# Reshaping a helical minibinder against a VOC family protein

The target is a VOC family protein from Chitinimonas, and the sequence below may be one domain of it. The VOC (vicinal oxygen chelate) superfamily includes many metal-dependent enzymes.

Target sequence: MNALNWFEIPANDLQRAIGFYQSVLGLSFTPDTCFDDVEIAVFPHSETGVGGALVKAAHLQPNAQGTIAYLGTSELDAVLARVPTAGGAVLKPKTFLHEDIGHIAVIRDSEGNTVGLHMPMQ

The binder is a 64-residue minibinder with three helices.

Starting binder sequence: SMRRMTAEERRQFDELFRLGLEKVKRARGGRPPTKNEVMQVFTMVNIHFQDGRLPRALRKMRAQ

Backbone model:
Amino acid sequence: MNALNWFEIPANDLQRAIGFYQSVLGLSFTPDTCFDDVEIAVFPHSETGVGGALVKAAHLQPNAQGTIAYLGTSELDAVLARVPTAGGAVLKPKTFLHEDIGHIAVIRDSEGNTVGLHMPMQ
Amino acid sequence: SMRRMTAEERRQFDELFRLGLEKVKRARGGRPPTKNEVMQVFTMVNIHFQDGRLPRALRKMRAQ
């Protein structure tokens, strides 16, 4: 069992954030229609996996300093190449850590959050 | 930042949360919401609370 059960990534512009993560990571987000006047975008997850959402809310502001979640990808080079075009920035380039771990990188997303990326050994 | 909740806001929060979970259960054909779906509903109800919109959100949900 992992320590993380749910995560929220703040967005100032929800559609911009959805577009960023879709183009960079190839993720398909599920809109939530439970409440008509509130919109979140749910990250793909297995039913028992760790879920999370992009959230536009006054109490949750994008920021460059704070908790860094590392999101997974099997295509780190291609992901990093798309980041600047999608409206983000690469802060730490693709970096090999260890044969048991693989590679990491750190980016700034379209909203101004600092986000990690992890590509396990392929 | 998160703000403190009055007793009336807590009652409204709990009721809206219950209605949200019932809506998800109906969409699942009566099966209980998953843990992630529970957190999704919480996230959205908390937005209504932080924005001072619990009474409006309750009225909209009850009208459905």
């Amino acid at each position: 069992m992992n320590a993380l059960n749910w995560f929220e990534i703040p967005a100032n512009d929800l559609q911009r954030a959805i577009g960023f993560y879709q183009s960079v990571l190839g993720l398909s987000f599920t809109p939530d229609t439970c409440f008509d006047d509130v919109e979140i975008a749910v990250f793909p997850h297995s039913e028992t996996g760790v879920g999370g959402a992009l959230v536009k809310a006054a109490h949750l502001q994008p920021n460059a300093q704070g908790t860094i979640a590392y999101l997974g990808t099997s295509e780190l080079d291609a992901v990093l190449a798309r980041v600047p075009t999608a409206g983000g920035a690469v802060l730490k380039p693709k970096t090999f850590l260890h044969e048991d771990i693989g590679h990491i990188a750190v980016i700034r997303d379209s909203e101004g959050n600092t986000v990690g990326l992890h590509m396990p050994m392929q | 930042s998160m703000r403190r909740m009055t007793a009336e806001e807590r009652r409204q929060f709990d009721e809206l949360f219950r209605l949200g979970l019932e809506k998800v259960k109906r969409a699942r054909g009566g099966r209980p919401p998953t843990k992630n779906e529970v957190m999704q509903v919480f996230t959205m109800v908390n937005i209504h609370f932080q924005d001072g919109r619990l009474p409006r959100a309750l009225r909209k949900m009850r009208a459905q």

The target site combines strand residues E8, I40, V42 and V55 with loops around W6, D32 to V38, H45 to G51 and K56 to H59. It offers nonpolar and aromatic surface beside acidic side chains and exposed backbone.

Helix 2 of the binder covers most of this site. Its M44 and I47 sit over nonpolar target residues, N36 hydrogen-bonds around the target's H45 to G51 loop, and Q40 and T43 reach W6 and its neighbors. Helix 1 contributes L16, against the target's F35, and R28, which pairs with E47. Helix 3 adds R56, paired with D37, and M61, also against F35.

Structures and rankings alike are computed, and no measured affinity supports them. Each step mutates the template, the best-ranked design at that point, and only a variant that outranks it replaces it.

## Step 1: L16E/M44D/N46L

Mutating L16 to E, M44 to D and N46 to L gives a poorer predicted binder, so the template stays. In the template, L16 meets the target's F35, and M44 covers D32, C34, F35, V38 and I40. The variant has no reliably predicted binding arrangement. A likely factor is the acid at 44, placed near the target's own D32, but the three mutations are not separated.

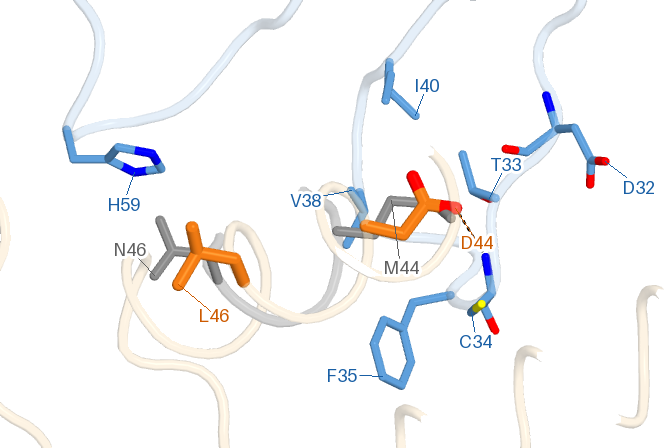
Close-up of M44D and N46L near the target's D32, F35, V38 and H59, with the old side chains gray, the new ones orange and the target's residues blue. The close-ups each come from a single predicted structure, whose polar contacts are dashed; the discussion ignores those that don't recur across predictions.

## Step 2: N46F

Mutating N46 to F is predicted to be tolerated, with no real change, and the template is kept. N46 only grazes the target's H59; F46 makes fuller contact with it. Meanwhile Q40 of the binder loses its hydrogen bond to the target's D32. The added aromatic contact may simply be offset by that loss.

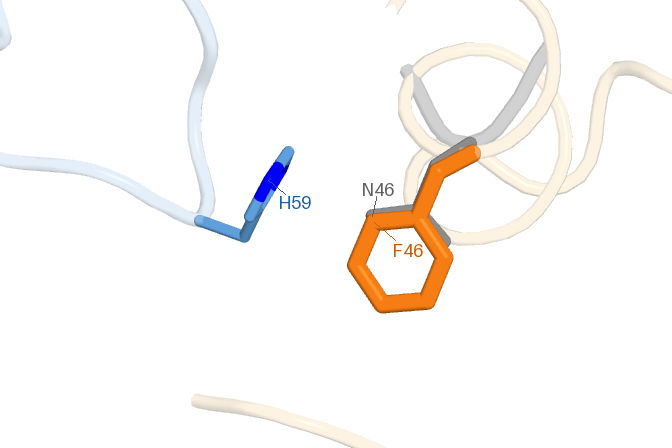
Close-up of N46F beside the target's H59.

## Step 3: L16I/D51P/R56Y

Together, L16I, D51P and R56Y make a poorer predicted binder and are not carried forward. The template has L16 on the target's F35, D51 just reaching A58, and R56 in a salt bridge with D37. No dependable arrangement is predicted for the variant. Proline fits poorly within a helix, so D51P is a plausible contributor, though the step cannot single it out.

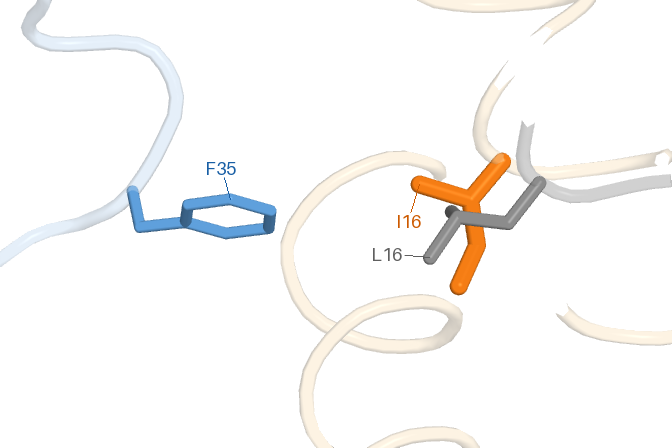
Close-up of L16I beside the target's F35.

## Step 4: S1T/Q40L/T43D

The combination of S1T, Q40L and T43D is predicted to be neutral, leaving the template in place. L40 gives up the hydrogen bond to the target's D32 but contacts W6, D32, I40 and V42. D43 keeps a hydrogen bond to W6 while bringing a negative charge close to the target's E8. Better nonpolar contact at 40 may be balancing that repulsion; residue 1 hardly changes.

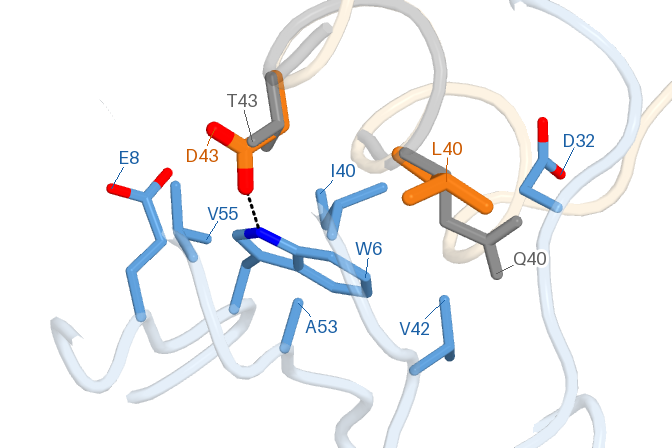
Close-up of T43D and Q40L around the target's W6, E8, D32, I40 and V42.

## Step 5: Q50H

Mutating Q50 to H leaves predicted binding essentially unchanged, and the template carries on. Both side chains rest against the target's H59. This edge position apparently accepts either polar side chain.

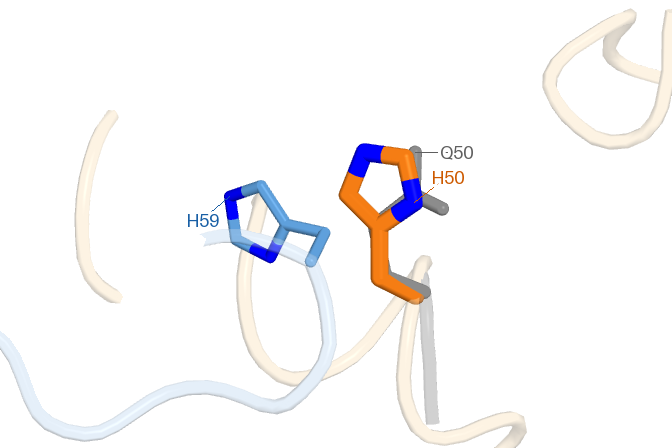
Close-up of Q50H beside the target's H59.

## Step 6: I47A/D51L/M61E

I47A, D51L and M61E together yield a poorer predicted binder, and none is adopted. In the template, I47 fills in against the target's V38, V55 and A57, while M61 touches F35. The variant's placement is not predicted with confidence. Losing nonpolar bulk at 47 and adding charge at 61 both look unfavorable beside such neighbors, but their shares cannot be divided.

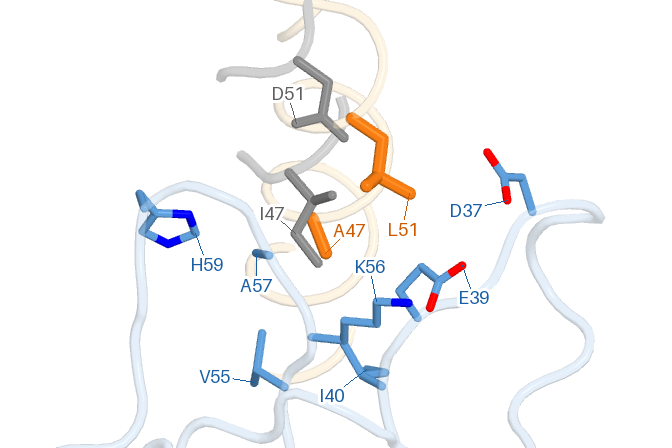
Close-up of I47A and D51L near the target's I40, V55, A57 and H59.

## Step 7: L16A/M39E/Q40Y

L16A, M39E and Q40Y are together predicted to be strongly damaging, so the template is unchanged. Before mutation, L16 meets the target's F35, M39 meets W6, and Q40 contacts W6 and V42 while hydrogen-bonding to D32. The prediction gives no trustworthy new contacts. Smaller, charged and bulkier replacements arrive at once, so the cause stays open.

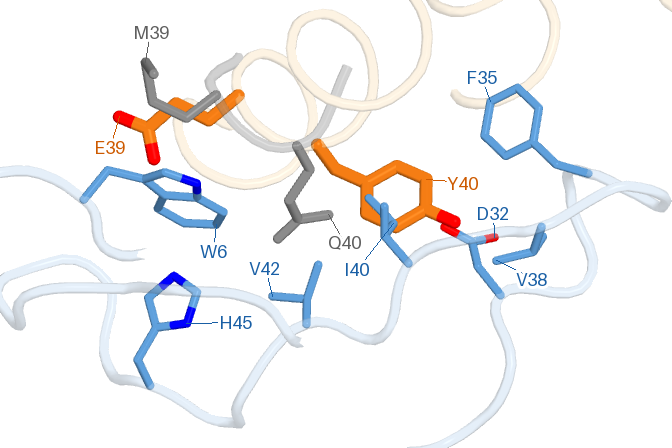
Close-up of Q40Y and M39E around the target's W6, D32, V42 and H45.

## Step 8: Q40W/T43H

With Q40W and T43H, the predicted loss is again large, and the template remains. T43 starts with hydrogen bonds to the target's W6 and E8, next to Q40 with its contacts to W6, V42 and D32. The variant's binding arrangement is uncertain. Two larger side chains may crowd this stretch, but neither mutation is tested alone here.

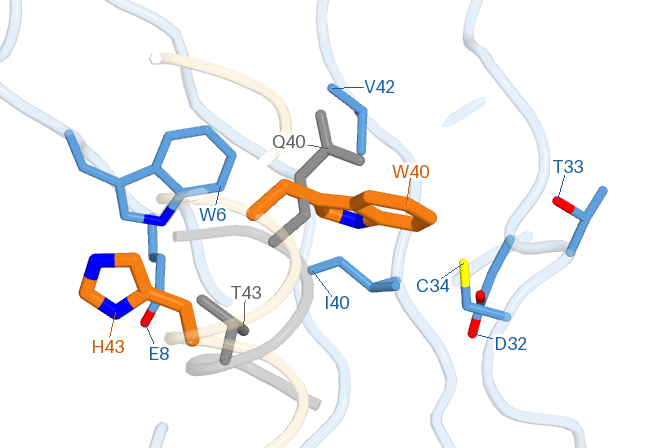
Close-up of Q40W and T43H around the target's W6, E8, D32 and V42.

## Step 9: R56H

R56H is predicted to be tolerated, with no meaningful shift, and is not carried forward. R56 forms a salt bridge with the target's D37, whereas H56 scarcely reaches it. Because this mutation stands alone, it suggests that the salt bridge adds little to the predicted ranking.

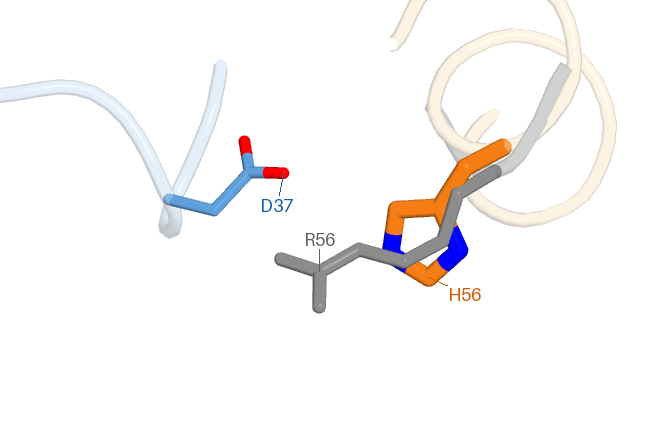
Close-up of R56H beside the target's D37.

## Step 10: K35R/N36T

K35R with N36T is a poorer predicted binder, so the template holds. K35 loses its contact with the target's T48 and its hydrogen bond to the backbone of G49; R35 just brushes N5. T36 still touches H45 and adds W6, but the hydrogen bonds N36 made to H45 and to the backbone of G49 and G51 are gone. Those lost polar links probably matter, although two positions changed.

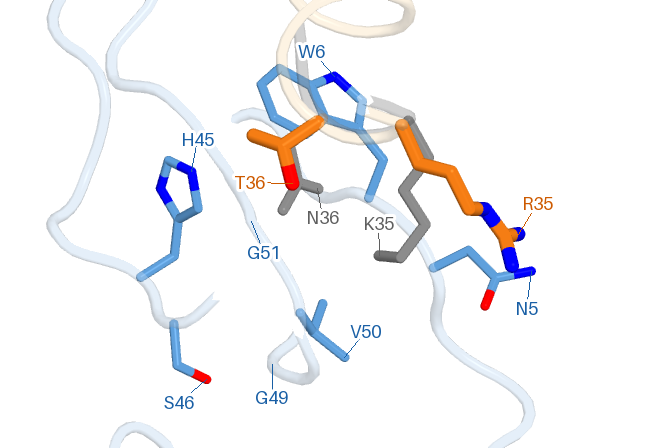
Close-up of N36T and K35R around the target's W6, H45, G49 and G51.

## Step 11: K60L/Q64E

K60L and Q64E together make no appreciable difference to predicted binding, and the template is retained. K60 sits at the margin of the target's D36 and D37, and Q64 at that of D36. Neither replacement keeps a steady contact. Since the originals contributed so little contact, a flat result is unsurprising.

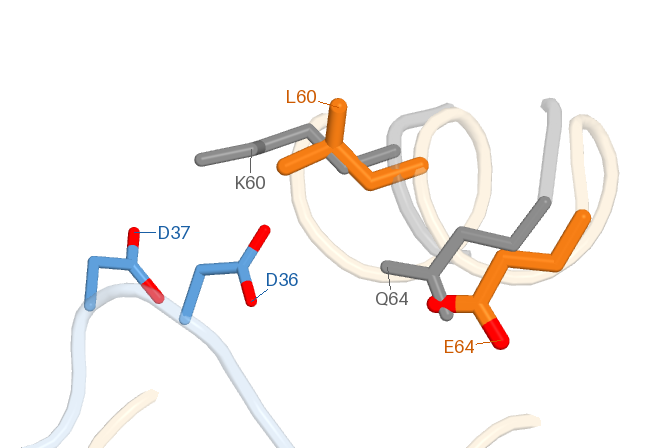
Close-up of K60L and Q64E near the target's D36 and D37.

## Step 12: N36S/Q40H

N36S plus Q40H gives a poorer predicted binder, and the template is not replaced. S36 keeps its hydrogen bonds to the target's H45 and the backbone of G51, but not the one to G49. H40 still covers W6 and V42 without the hydrogen bond to D32, and K35 also lets go of G49. The thinner hydrogen bonding may explain the drop, with no way to apportion it.

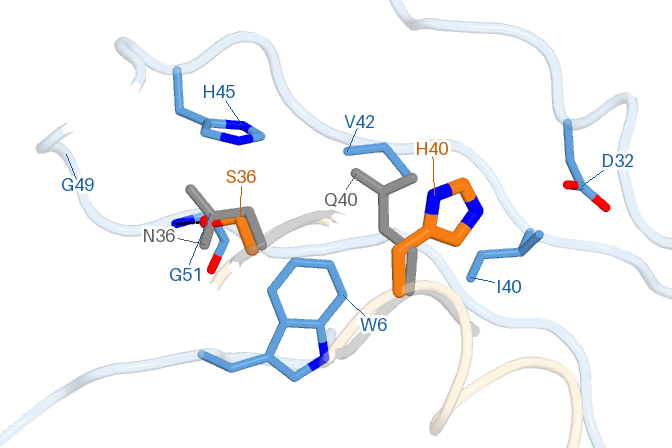
Close-up of N36S and Q40H around the target's W6, D32, V42, H45 and G49.

## Step 13: S1G/M2L/I47S

S1G, M2L and I47S combine into a poorer predicted binder, leaving the template as it was. Residues 1 and 2 lose their contacts with the target's H59. S47 only skims V38, A57 and H59, where I47 had been set against V38, V55 and A57. A small polar side chain probably suits that nonpolar pocket less well, but the changes at the terminus may also count.

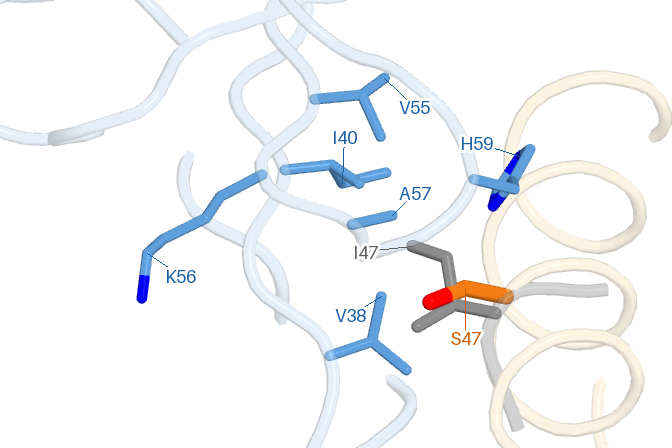
Close-up of I47S near the target's V38, V55, A57 and H59.

## Step 14: K35S/M44V

K35S and M44V are together predicted to be neutral, so the template is kept. S35 has no steady contact, losing K35's hydrogen bond to the backbone of the target's G49. V44 still covers D32, F35, V38 and I40, though not C34. Retaining a nonpolar side chain at 44 may be what keeps the pair acceptable.

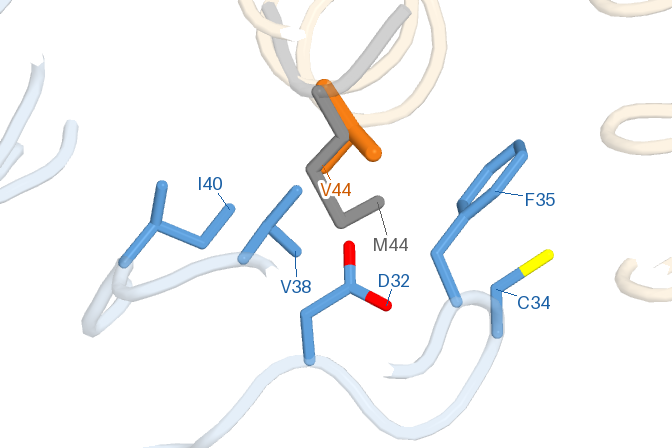
Close-up of M44V around the target's D32, C34, F35, V38 and I40.

## Step 15: M39H/M44Q

M39H with M44Q is a better predicted binder, and both mutations enter the template. H39 keeps the contact with the target's W6. Q44 still covers F35, V38 and I40 while adding hydrogen bonds to D32 and to the backbone of F35. Pairing polar reach with nonpolar contact at 44 is a reasonable explanation, though M39H may share the credit.

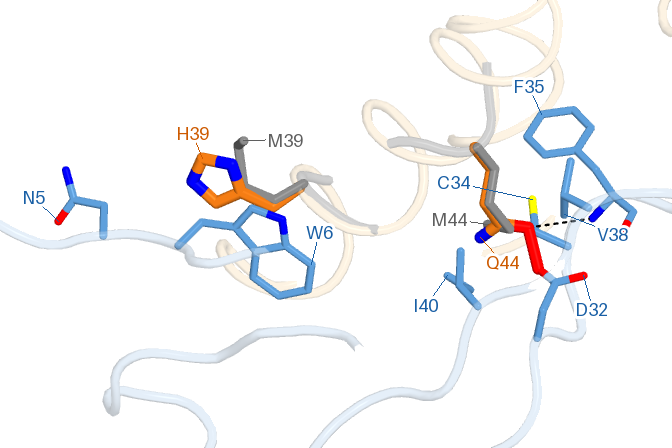
Close-up of M44Q and M39H around the target's W6, D32, F35, V38 and I40.

## Step 16: Q40I

Q40I is predicted to be advantageous and joins the template. I40 of the binder contacts the target's W6, D32 and V42, where Q40 had met W6 and V42. Q44 trades its hydrogen bond to the D32 side chain for one to the backbone of C34, and N36 loses its bond to H45. As the only mutation, Q40I earns the gain, plausibly because isoleucine suits nonpolar W6 and V42.

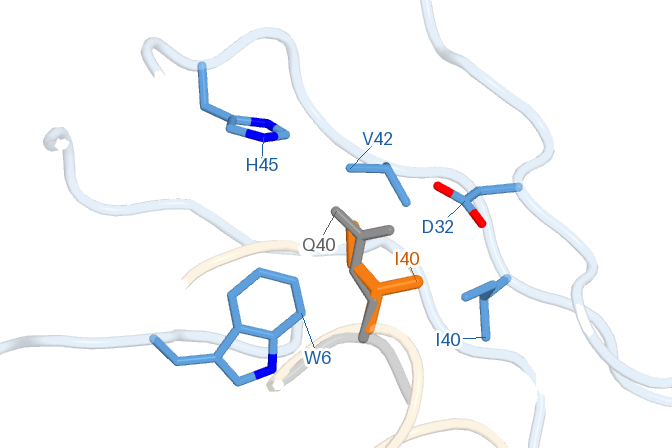
Close-up of Q40I around the target's W6, D32, I40 and V42.

## Step 17: L16V/N36Q/Q44L

L16V, N36Q and Q44L together bring a large predicted loss, and the template stands. V16 still meets the target's F35. Q36 hydrogen-bonds to the backbone of E47 and G49, no longer to S46 and G51. L44 keeps nonpolar contacts but cannot replace Q44's hydrogen bonds to the backbone of D32, C34 and F35. That loss is a likely contributor, not an isolated cause.

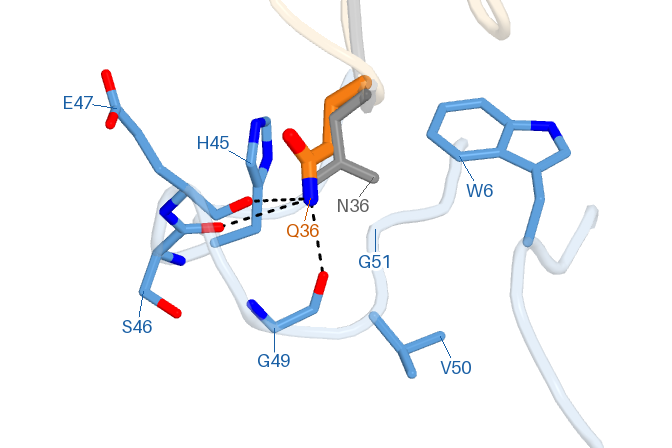
Close-up of N36Q around the target's H45, S46, E47, G49 and G51.

## Step 18: E22R/K35N/H48L

E22R, K35N and H48L make a better predicted binder, and all three are carried forward. Residue 22 touches nothing on the target before or after, and N35 drops K35's hydrogen bond to the backbone of G49. L48 gives up a hydrogen bond to the backbone of D36 but stays on F35 and V38, a nonpolar setting that plausibly favors leucine. R53 also gains a hydrogen bond to the backbone of D37.

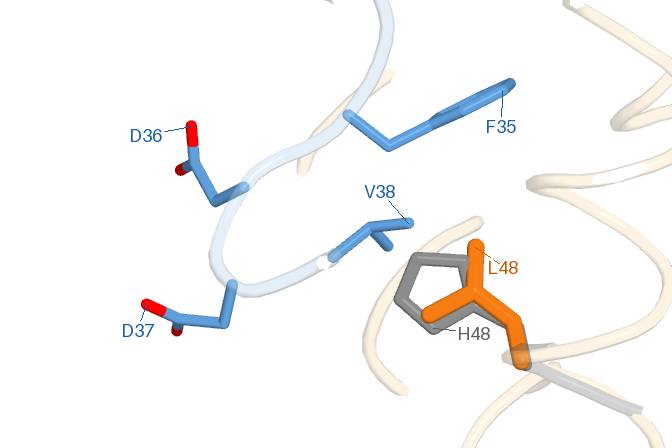
Close-up of H48L around the target's F35, D36, D37 and V38.

## The final design

The step 18 variant is the overall best. It is predicted to be a far better binder than the starting design, with a confidently modelled interface.

Final binder sequence: SMRRMTAEERRQFDELFRLGLRKVKRARGGRPPTNNEVHIVFTQVNILFQDGRLPRALRKMRAQ

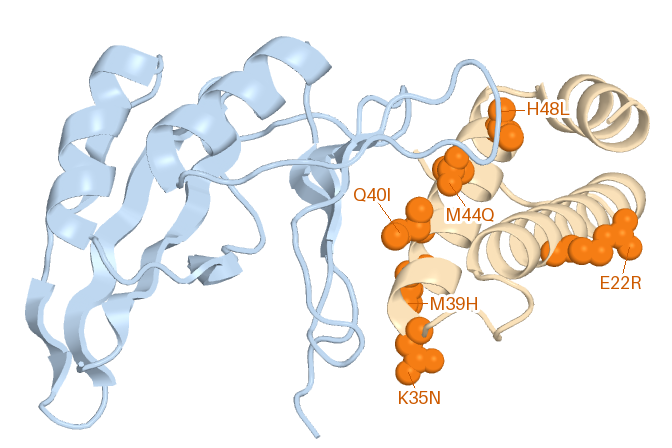
The whole final complex, with the target pale blue, the binder pale orange and the side chains that differ from the start shown as orange spheres.

## What this target wants from a binder

The predictions favor a helix 2 that is nonpolar where it meets the target's nonpolar patches and polar where it meets exposed backbone. Position 40 gives the clearest lesson: isoleucine helps on its own against W6 and V42. Tyrosine, tryptophan and histidine there appear only in losing combinations, so avoiding them is sensible but unproven.

At 44, glutamine is favored for joining nonpolar contact to backbone hydrogen bonds. Valine is tolerated in company, while aspartate and, later, leucine belong to losing sets. Position 36 is best left as asparagine, since threonine, serine and glutamine all occur in poorer variants. Position 47 seems to want isoleucine's bulk against V38, V55 and A57, and leucine at 48 fits beside F35 and V38, though neither is tested alone.

Leucine at 16 and methionine at 61 are prudent choices facing F35, again without isolated tests. Histidine at 39 is compatible with W6. The edges are more forgiving: 46, 50 and 56 each accept a single substitution, and K35's contact with the G49 loop can be lost without an overall penalty. Above all, the predictions advise against placing acids near D32 or F35, and against giving up the hydrogen bonds to the H45 to G51 loop.